A tryptophan in a surface loop is the most distinctive residue of this site on a bacterial EndoU nuclease domain-containing protein from Bacteroidota. Near it lie a helix and a pair of strands, which mix hydrophobic side chains with polar ones, including a glutamate. The binder was an antibody Fv. All structures and binding effects described here were predicted computationally, and none was measured in an experiment.

Target sequence: MFPATWSNSKIMHAVSNVAINNQWVQQTGRAGAALTRSGHPVRFVVEGIYEGTKIRVIMTHTEIITAFTIR

Starting Fv: VH: EVQLVESGGSVVQPGRALRLSCAASGITSHFLGMYWVRQAPGKGLEWLGVIGIRPNYIYYADSVKGRFTISRDNSKNTLYLQMNSLRIEDTAVYYCAKIVFSASPGFTRSIVWGQGTTVTVSS VL: QSVLTQPRSVSGSPGQSVTISCTGTSSDIGGYNYVSWYQQHPGKAPKFMIYDVSKRASGVPDRFSGSKSGNTASLIISGLQAEDEADYYCSSAASDDTWVFGGGTQLTVL

This is the structural model for those sequences.
Amino acid sequence: MFPATWSNSKIMHAVSNVAINNQWVQQTGRAGAALTRSGHPVRFVVEGIYEGTKIRVIMTHTEIITAFTIR
Amino acid sequence: EVQLVESGGSVVQPGRALRLSCAASGITSHFLGMYWVRQAPGKGLEWLGVIGIRPNYIYYADSVKGRFTISRDNSKNTLYLQMNSLRIEDTAVYYCAKIVFSASPGFTRSIVWGQGTTVTVSS
Amino acid sequence: QSVLTQPRSVSGSPGQSVTISCTGTSSDIGGYNYVSWYQQHPGKAPKFMIYDVSKRASGVPDRFSGSKSGNTASLIISGLQAEDEADYYCSSAASDDTWVFGGGTQLTVL
């Protein structure tokens, strides 16, 4: 998972940093739309490296849904 | 933990402008999506607008579109509401709110609200 | 402007269940699954209770639940307690990428 030495605050910082500093890849809905046809906010995947750890973030325009480490 | 504090509310005459601030503390480095909401005396909540994780995602309620502007300064962890051409019906307590997440215990989310700042528009 | 319709007040006795309705249109509640509920005690800021129609926010007791059918969303409070006496608001995404709130419902615990 995240490095065992990272506090919750460090994890939140790392995830937020990846989210705003890397390319967003839209996963749901039509390009440029705010909502899917079923009425859920469109989702994005964002991946980046923070202090040697590769992180994938799932989010909307306004919030982070979840995040985890990848190889 | 995240705390939000609004400021800048005052008594002003119709037609004037006012800028509200929402200072965030406990945020590690980056602004996420934030909302402005107001509540007129004795009335319900009214959503005013949102700014997204990226600042180019901004939407406004019809009641304030064209008169109010949302912006933020990430270096100060501060959200702003610029209110122009104020009207008597803009009299309200103004709240900022932020969607937050936590990775422990497990990934969860919630909304944090500020305590509000009062704007009174009267002649 | 689009406003969601809530009953002005509801009441119940401790231990009972109450339901607060929130009715909109196909352009908001009917068309989207992004309904939220907020609790507000007098003089306090609102507290986020339910999001995405039926998901409880962090720290919210499981006696609070939400649902939706057609253009109407519902907040159900079971096992009613004195501290549940408050104003309750719904909100929804709308087709113009805005959000709308209901007018609020005053819950009285008798």

Binder residues are marked HC (heavy chain) or LC (light chain) and numbered sequentially along each chain; unmarked residues belong to the target. Each step was compared with the parent sequence, the best design up to that point.

HC Arg54→Gln left predicted binding essentially unchanged. In CDR-H2, the arginine had rested against Trp24 and hydrogen-bonded to the Asn22 backbone. Glutamine kept only the tryptophan contact, and HC Ser102 also lost its bond to Asn8, so neither bond seemed essential. The starting sequence remained the parent.

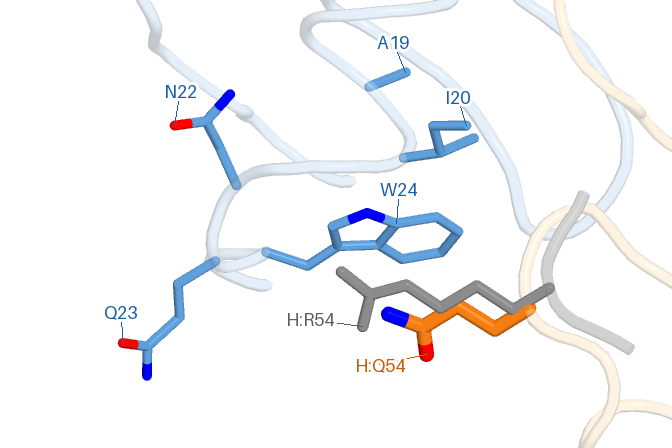
HC Arg54→Gln beside Asn22 and Trp24, with the old side chain in gray, the new one in orange and target residues in blue. Dashes in these pictures mark polar contacts in a single prediction; some don't hold up in repeat predictions, and the text doesn't count them.

HC Tyr57→Glu with LC Tyr32→Glu gave a poorer predicted binder. The CDR-H2 tyrosine had lain against His61 and Thr62, and the CDR-L1 tyrosine against Leu35 and Gly39. The variant could not be placed reliably on the target. Trading broad rings for carboxylates plausibly cost packing, though the two effects could not be separated.

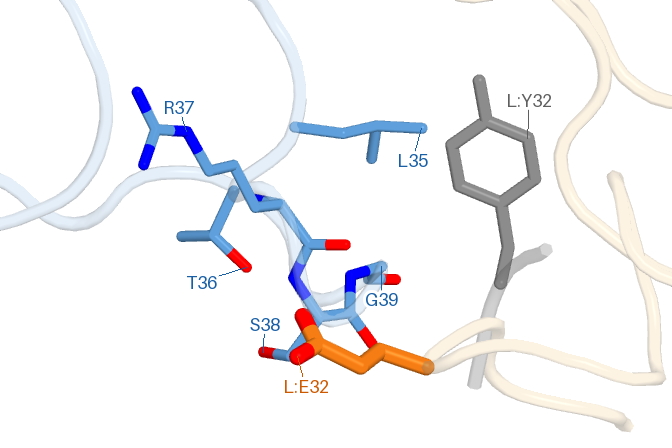
LC Tyr32→Glu near Leu35 and Gly39, with the variant overlaid on the earlier design's pose.

HC Ser102→Phe and HC Ser104→Gly together made little difference to the calculation. Both CDR-H3 serines had hydrogen-bonded to Asn8. Their replacements only grazed Met12 and Asn8, respectively, while HC Ile99 gained contact with Thr62. Neither mutation was kept.

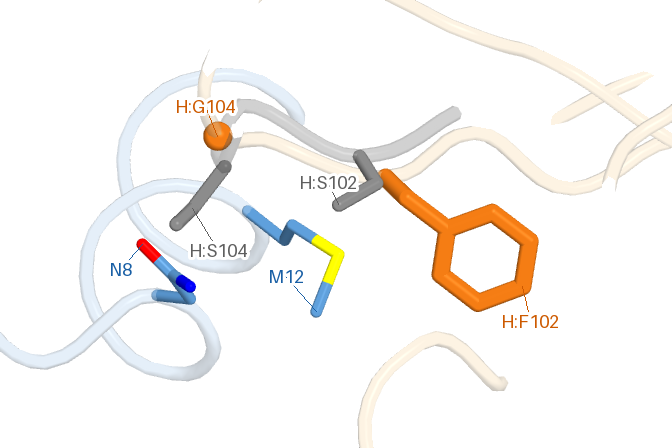
HC Ser102→Phe and HC Ser104→Gly near Asn8 and Met12.

HC Ala103→Val with LC Ala94→Arg improved predicted binding. In CDR-H3, alanine had touched Ile11 and made a backbone hydrogen bond to Asn8; valine instead fitted against Asn8, Ile11 and Met12. LC position 94, in CDR-L3, only brushed Leu35 before and after. HC Ser102 and HC Ser104 lost their bonds to Asn8, and LC Tyr34 gained one to Glu63. Better hydrophobic coverage of the helix is a plausible explanation, although valine was not tested alone. Both mutations entered the parent sequence.

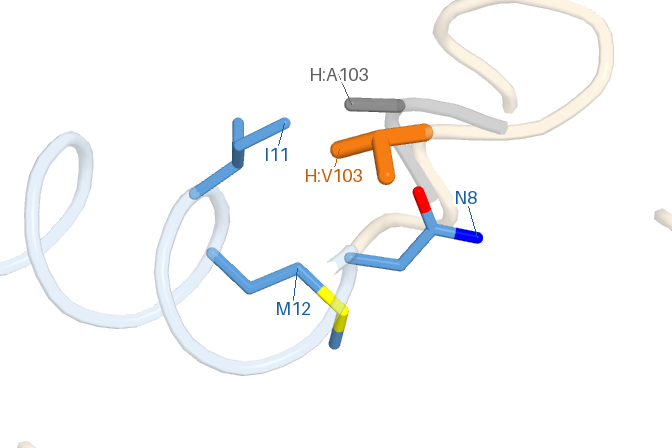
HC Ala103→Val beside Asn8, Ile11 and Met12.

HC Ser29→Phe plus HC Arg54→Gln was neither favored nor disfavored by the calculation. HC position 29, in CDR-H1, made no consistent target contact with either side chain. Glutamine again gave up the Asn22 bond while staying against Trp24. The parent sequence stood.

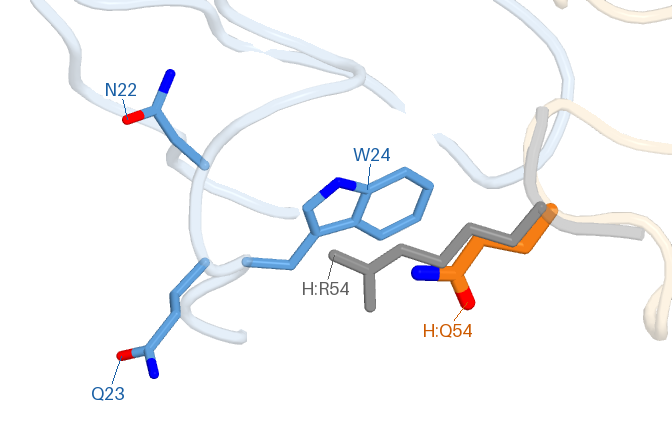
HC Arg54→Gln next to Asn22, Gln23 and Trp24.

With HC Tyr57→Asn and HC Ser104→Gly, predicted binding was sharply reduced, and no reliable binding arrangement emerged. The serine had been only marginally in contact with Asn8, and glycine there had been tolerated in an earlier pair. Suspicion therefore fell on losing the tyrosine ring over His61 and Thr62.

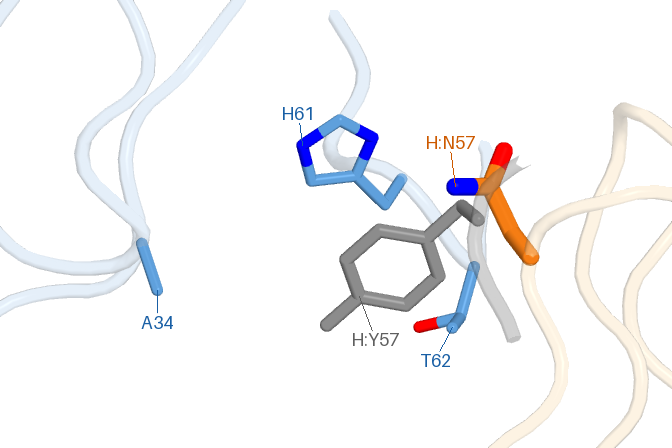
HC Tyr57→Asn near Ala34, His61 and Thr62.

Pairing HC Tyr57→Asn with HC Phe101→Trp produced a much poorer predicted binder, again of uncertain placement. The CDR-H3 phenylalanine had nestled among Met12, Val15 and Ile64, where tryptophan might be too bulky. However, the loss of HC Tyr57 could have been enough by itself.

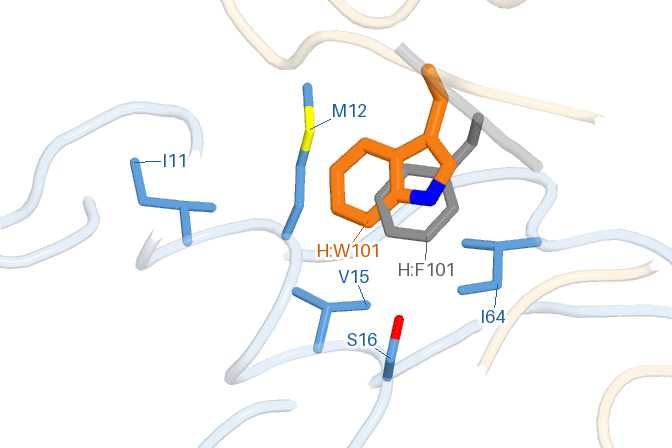
HC Phe101→Trp among Ile11, Met12, Val15, Ser16 and Ile64.

HC Ile53→Leu with HC Arg109→Gln was disfavored by the calculation. The CDR-H2 isoleucine had contacted Trp24, His61, Thr62 and Glu63. Leucine kept Trp24 and the backbone bond to His61 but shifted toward Ala19, Ile20 and Met59. In CDR-H3, neutral glutamine could not preserve arginine's salt bridge to Glu63 and only skimmed Glu63 and Ile64. Either the altered packing or the lost charge pair could have been responsible.

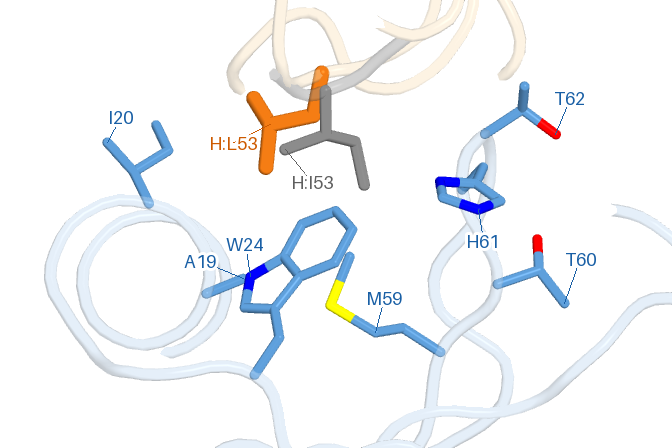
HC Ile53→Leu amid Ala19, Ile20, Trp24, Met59 and His61.

HC Gly52→Pro together with HC Ser104→Met was expected to hurt severely. The original residues had made only light contact, glycine with His61 and Thr62 and serine with Asn8, and the variant had no dependable pose to explain the drop. Proline may have distorted CDR-H2 beside the backbone bond from HC Ile53, but methionine could not be excluded.

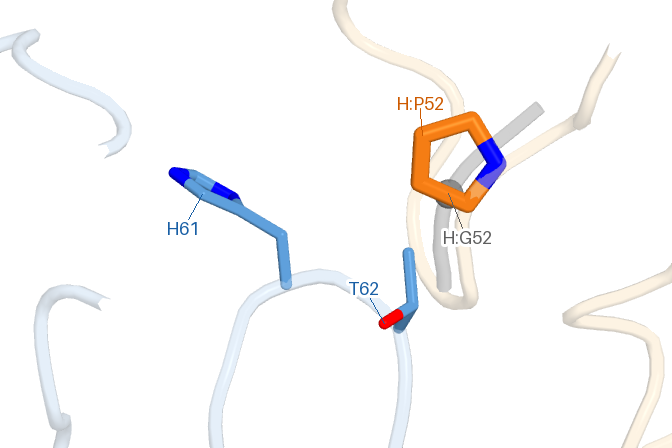
HC Gly52→Pro near His61 and Thr62.

HC Arg54→Gln, now alone on the updated parent, had no clear effect on predicted binding. As before, the Asn22 bond disappeared and the Trp24 contact survived, suggesting that either long polar side chain could cover the indole ring. Arginine was retained.

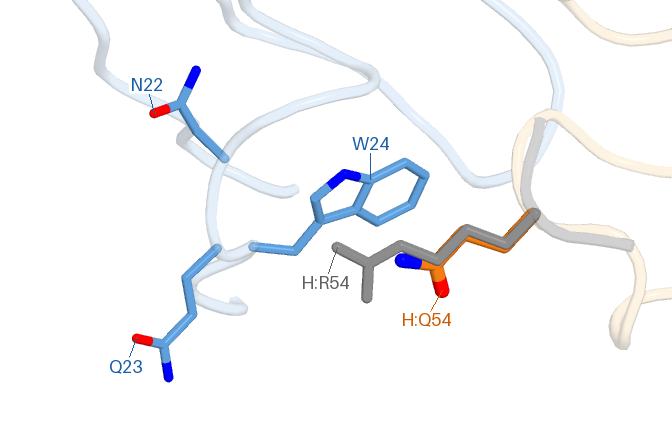
HC Arg54→Gln alongside Asn22 and Trp24.

Predicted binding was reduced by HC Phe101→Tyr with HC Phe107→Val, both in CDR-H3. Tyrosine kept Ile64 but lost Met12 and Val15, perhaps because its hydroxyl suited that hydrophobic patch poorly. At HC position 107, contact moved from Thr66 and Ala67 to Ile65 and Thr66. HC Val103 also lost Asn8 and Met12, so the pair loosened the loop's modelled hold on the helix.

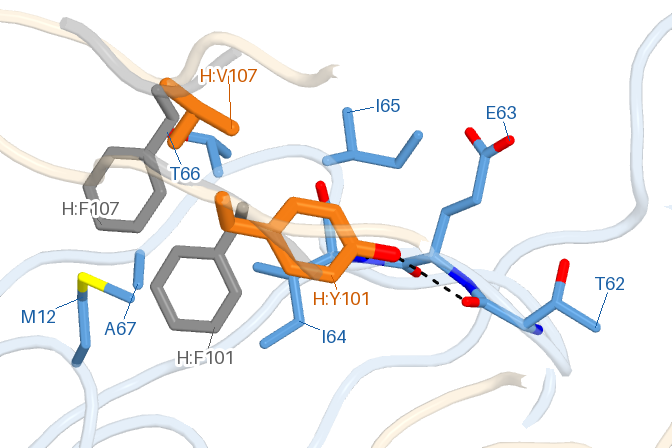
HC Phe101→Tyr and HC Phe107→Val near Met12, Ile64, Ile65, Thr66 and Ala67.

HC Ser29→Phe by itself was about neutral in the calculation and was not adopted. Neither residue engaged the target consistently, so the added ring apparently had nothing to bury against.

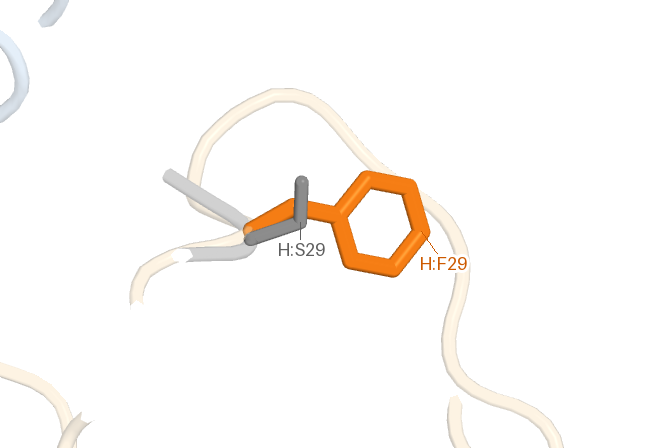
HC Ser29→Phe, with no target residue close enough to be drawn.

HC Phe31→Ile with LC Asp97→Thr gave a better predicted binder. The CDR-H1 isoleucine kept phenylalanine's contact with Ile20. In CDR-L3, aspartate had touched Ala34, whereas threonine met Leu35, a hydrophobic neighbor that may suit an uncharged residue. LC Tyr32 lost Leu35, and LC Tyr34 exchanged its Glu63 bond for a hydrogen bond and packing with His40. Neither mutation could be credited alone, and both were carried forward.

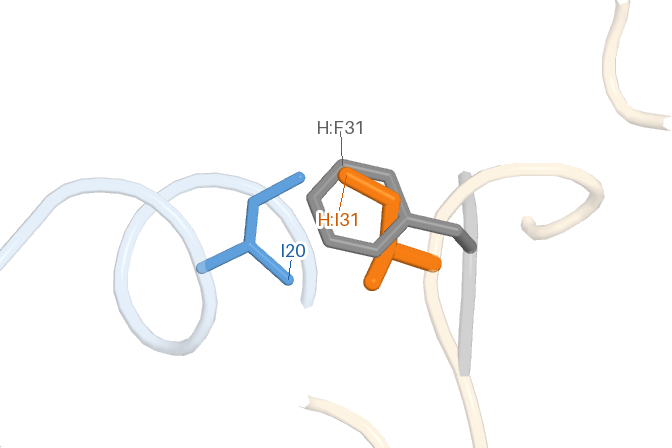
HC Phe31→Ile beside Ile20.

HC Phe107→Val on its own was expected to hurt. Phenylalanine had spanned Thr66 and Ala67, while valine reached only Thr66. LC Tyr34 also lost His40, and LC Thr97 lost Leu35, suggesting that the large ring helped seat the light chain as well.

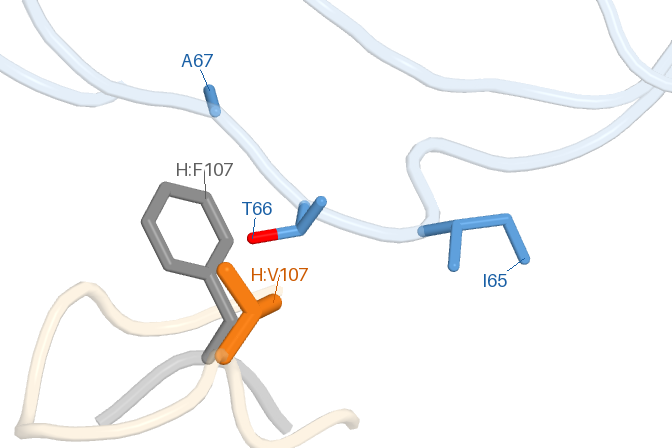
HC Phe107→Val near Ile65, Thr66 and Ala67.

After HC Ser102→Asp, predicted binding was about the same. Both side chains merely brushed Met12, consistent with a peripheral position that tolerates varied chemistry. HC His30 gained contact with Ser16, but the mutation was not kept.

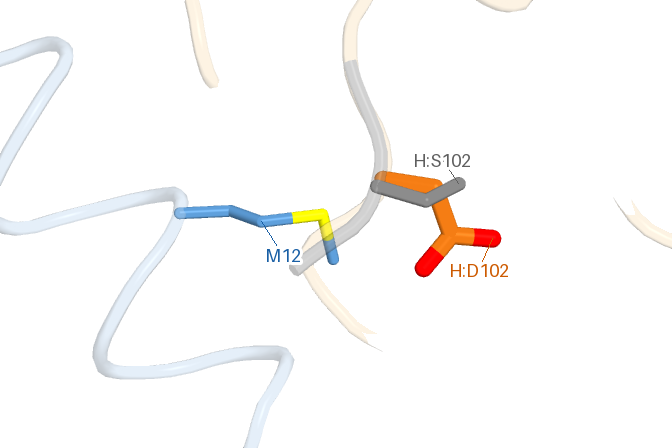
HC Ser102→Asp near Met12.

The calculation disfavored HC Val103→Glu with LC Ser95→Val. Glutamate kept Ile11 and restored the backbone bond to Asn8, but lost valine's packing against Asn8 and Met12. LC position 95, in CDR-L3, stayed at the fringe of Leu35. Placing a charge against the hydrophobic helix face was the likelier cause, though it was not isolated.

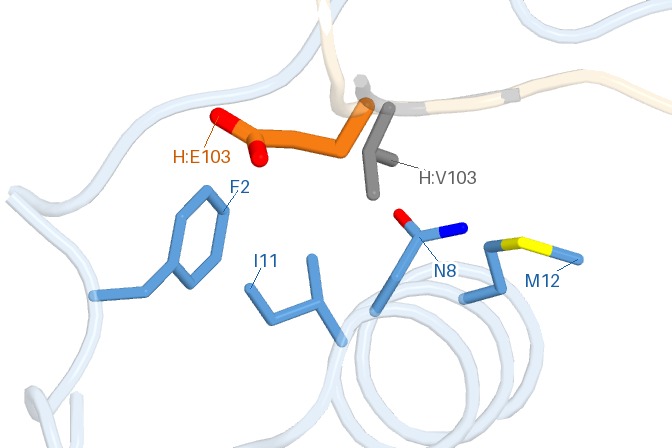
HC Val103→Glu near Phe2, Asn8, Ile11 and Met12.

HC Leu32→Gly improved predicted binding. The CDR-H1 leucine had leaned on Ile64, whereas glycine only grazed Thr62. HC Ile31 and HC Phe107 both gained contact with Ile64, so removing the side chain probably made room for them to settle against it. The mutation was kept.

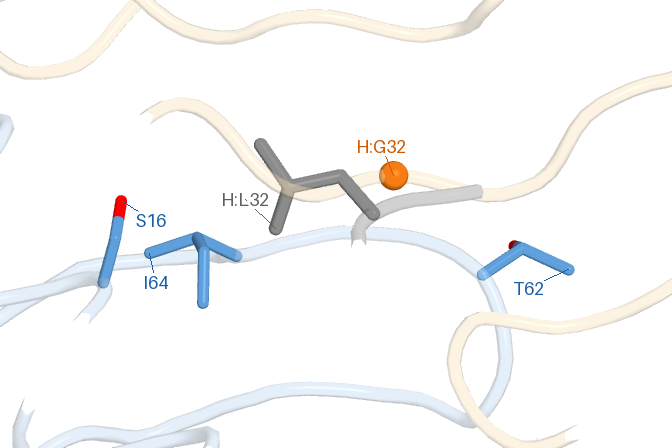
HC Leu32→Gly near Ser16, Thr62 and Ile64.

The resulting sequence was the best overall and a far better predicted binder than the start, with a confidently modelled interface. It carried HC Phe31→Ile, HC Leu32→Gly, HC Ala103→Val, LC Ala94→Arg and LC Asp97→Thr.

Final Fv: VH: EVQLVESGGSVVQPGRALRLSCAASGITSHIGGMYWVRQAPGKGLEWLGVIGIRPNYIYYADSVKGRFTISRDNSKNTLYLQMNSLRIEDTAVYYCAKIVFSVSPGFTRSIVWGQGTTVTVSS VL: QSVLTQPRSVSGSPGQSVTISCTGTSSDIGGYNYVSWYQQHPGKAPKFMIYDVSKRASGVPDRFSGSKSGNTASLIISGLQAEDEADYYCSSARSDTTWVFGGGTQLTVL

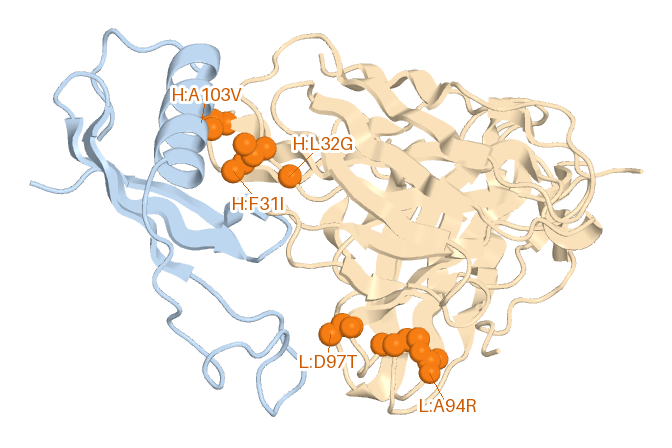
The final complex, with the target in pale blue, the binder in pale orange and side chains that differ from the start as orange spheres.

Overall, the predictions favored hydrophobic coverage of Ile11, Met12, Val15, Ile20 and Ile64, supplied by HC Ile31, HC Phe101, HC Val103 and HC Phe107, with glycine at HC position 32 apparently leaving room. Around His61 and Thr62, they favored the aromatic HC Tyr57 and the branched HC Ile53, alongside backbone bonds from HC Ile53 and HC Gly33. The best design also paired Glu63 with the positive charge of HC Arg109, His40 with LC Tyr34, and Leu35 with the uncharged LC Thr97. Hydrogen bonds to Asn8 and Asn22 appeared dispensable, and HC positions 29, 54 and 102 tolerated the substitutions tried.

The clearest single change to avoid was shrinking HC Phe107 to valine. On evidence from paired mutations only, the predictions also argued against swapping HC Tyr57 for a smaller polar residue, enlarging HC Phe101, placing a charge at HC position 103, neutralizing HC Arg109 or putting proline at HC position 52.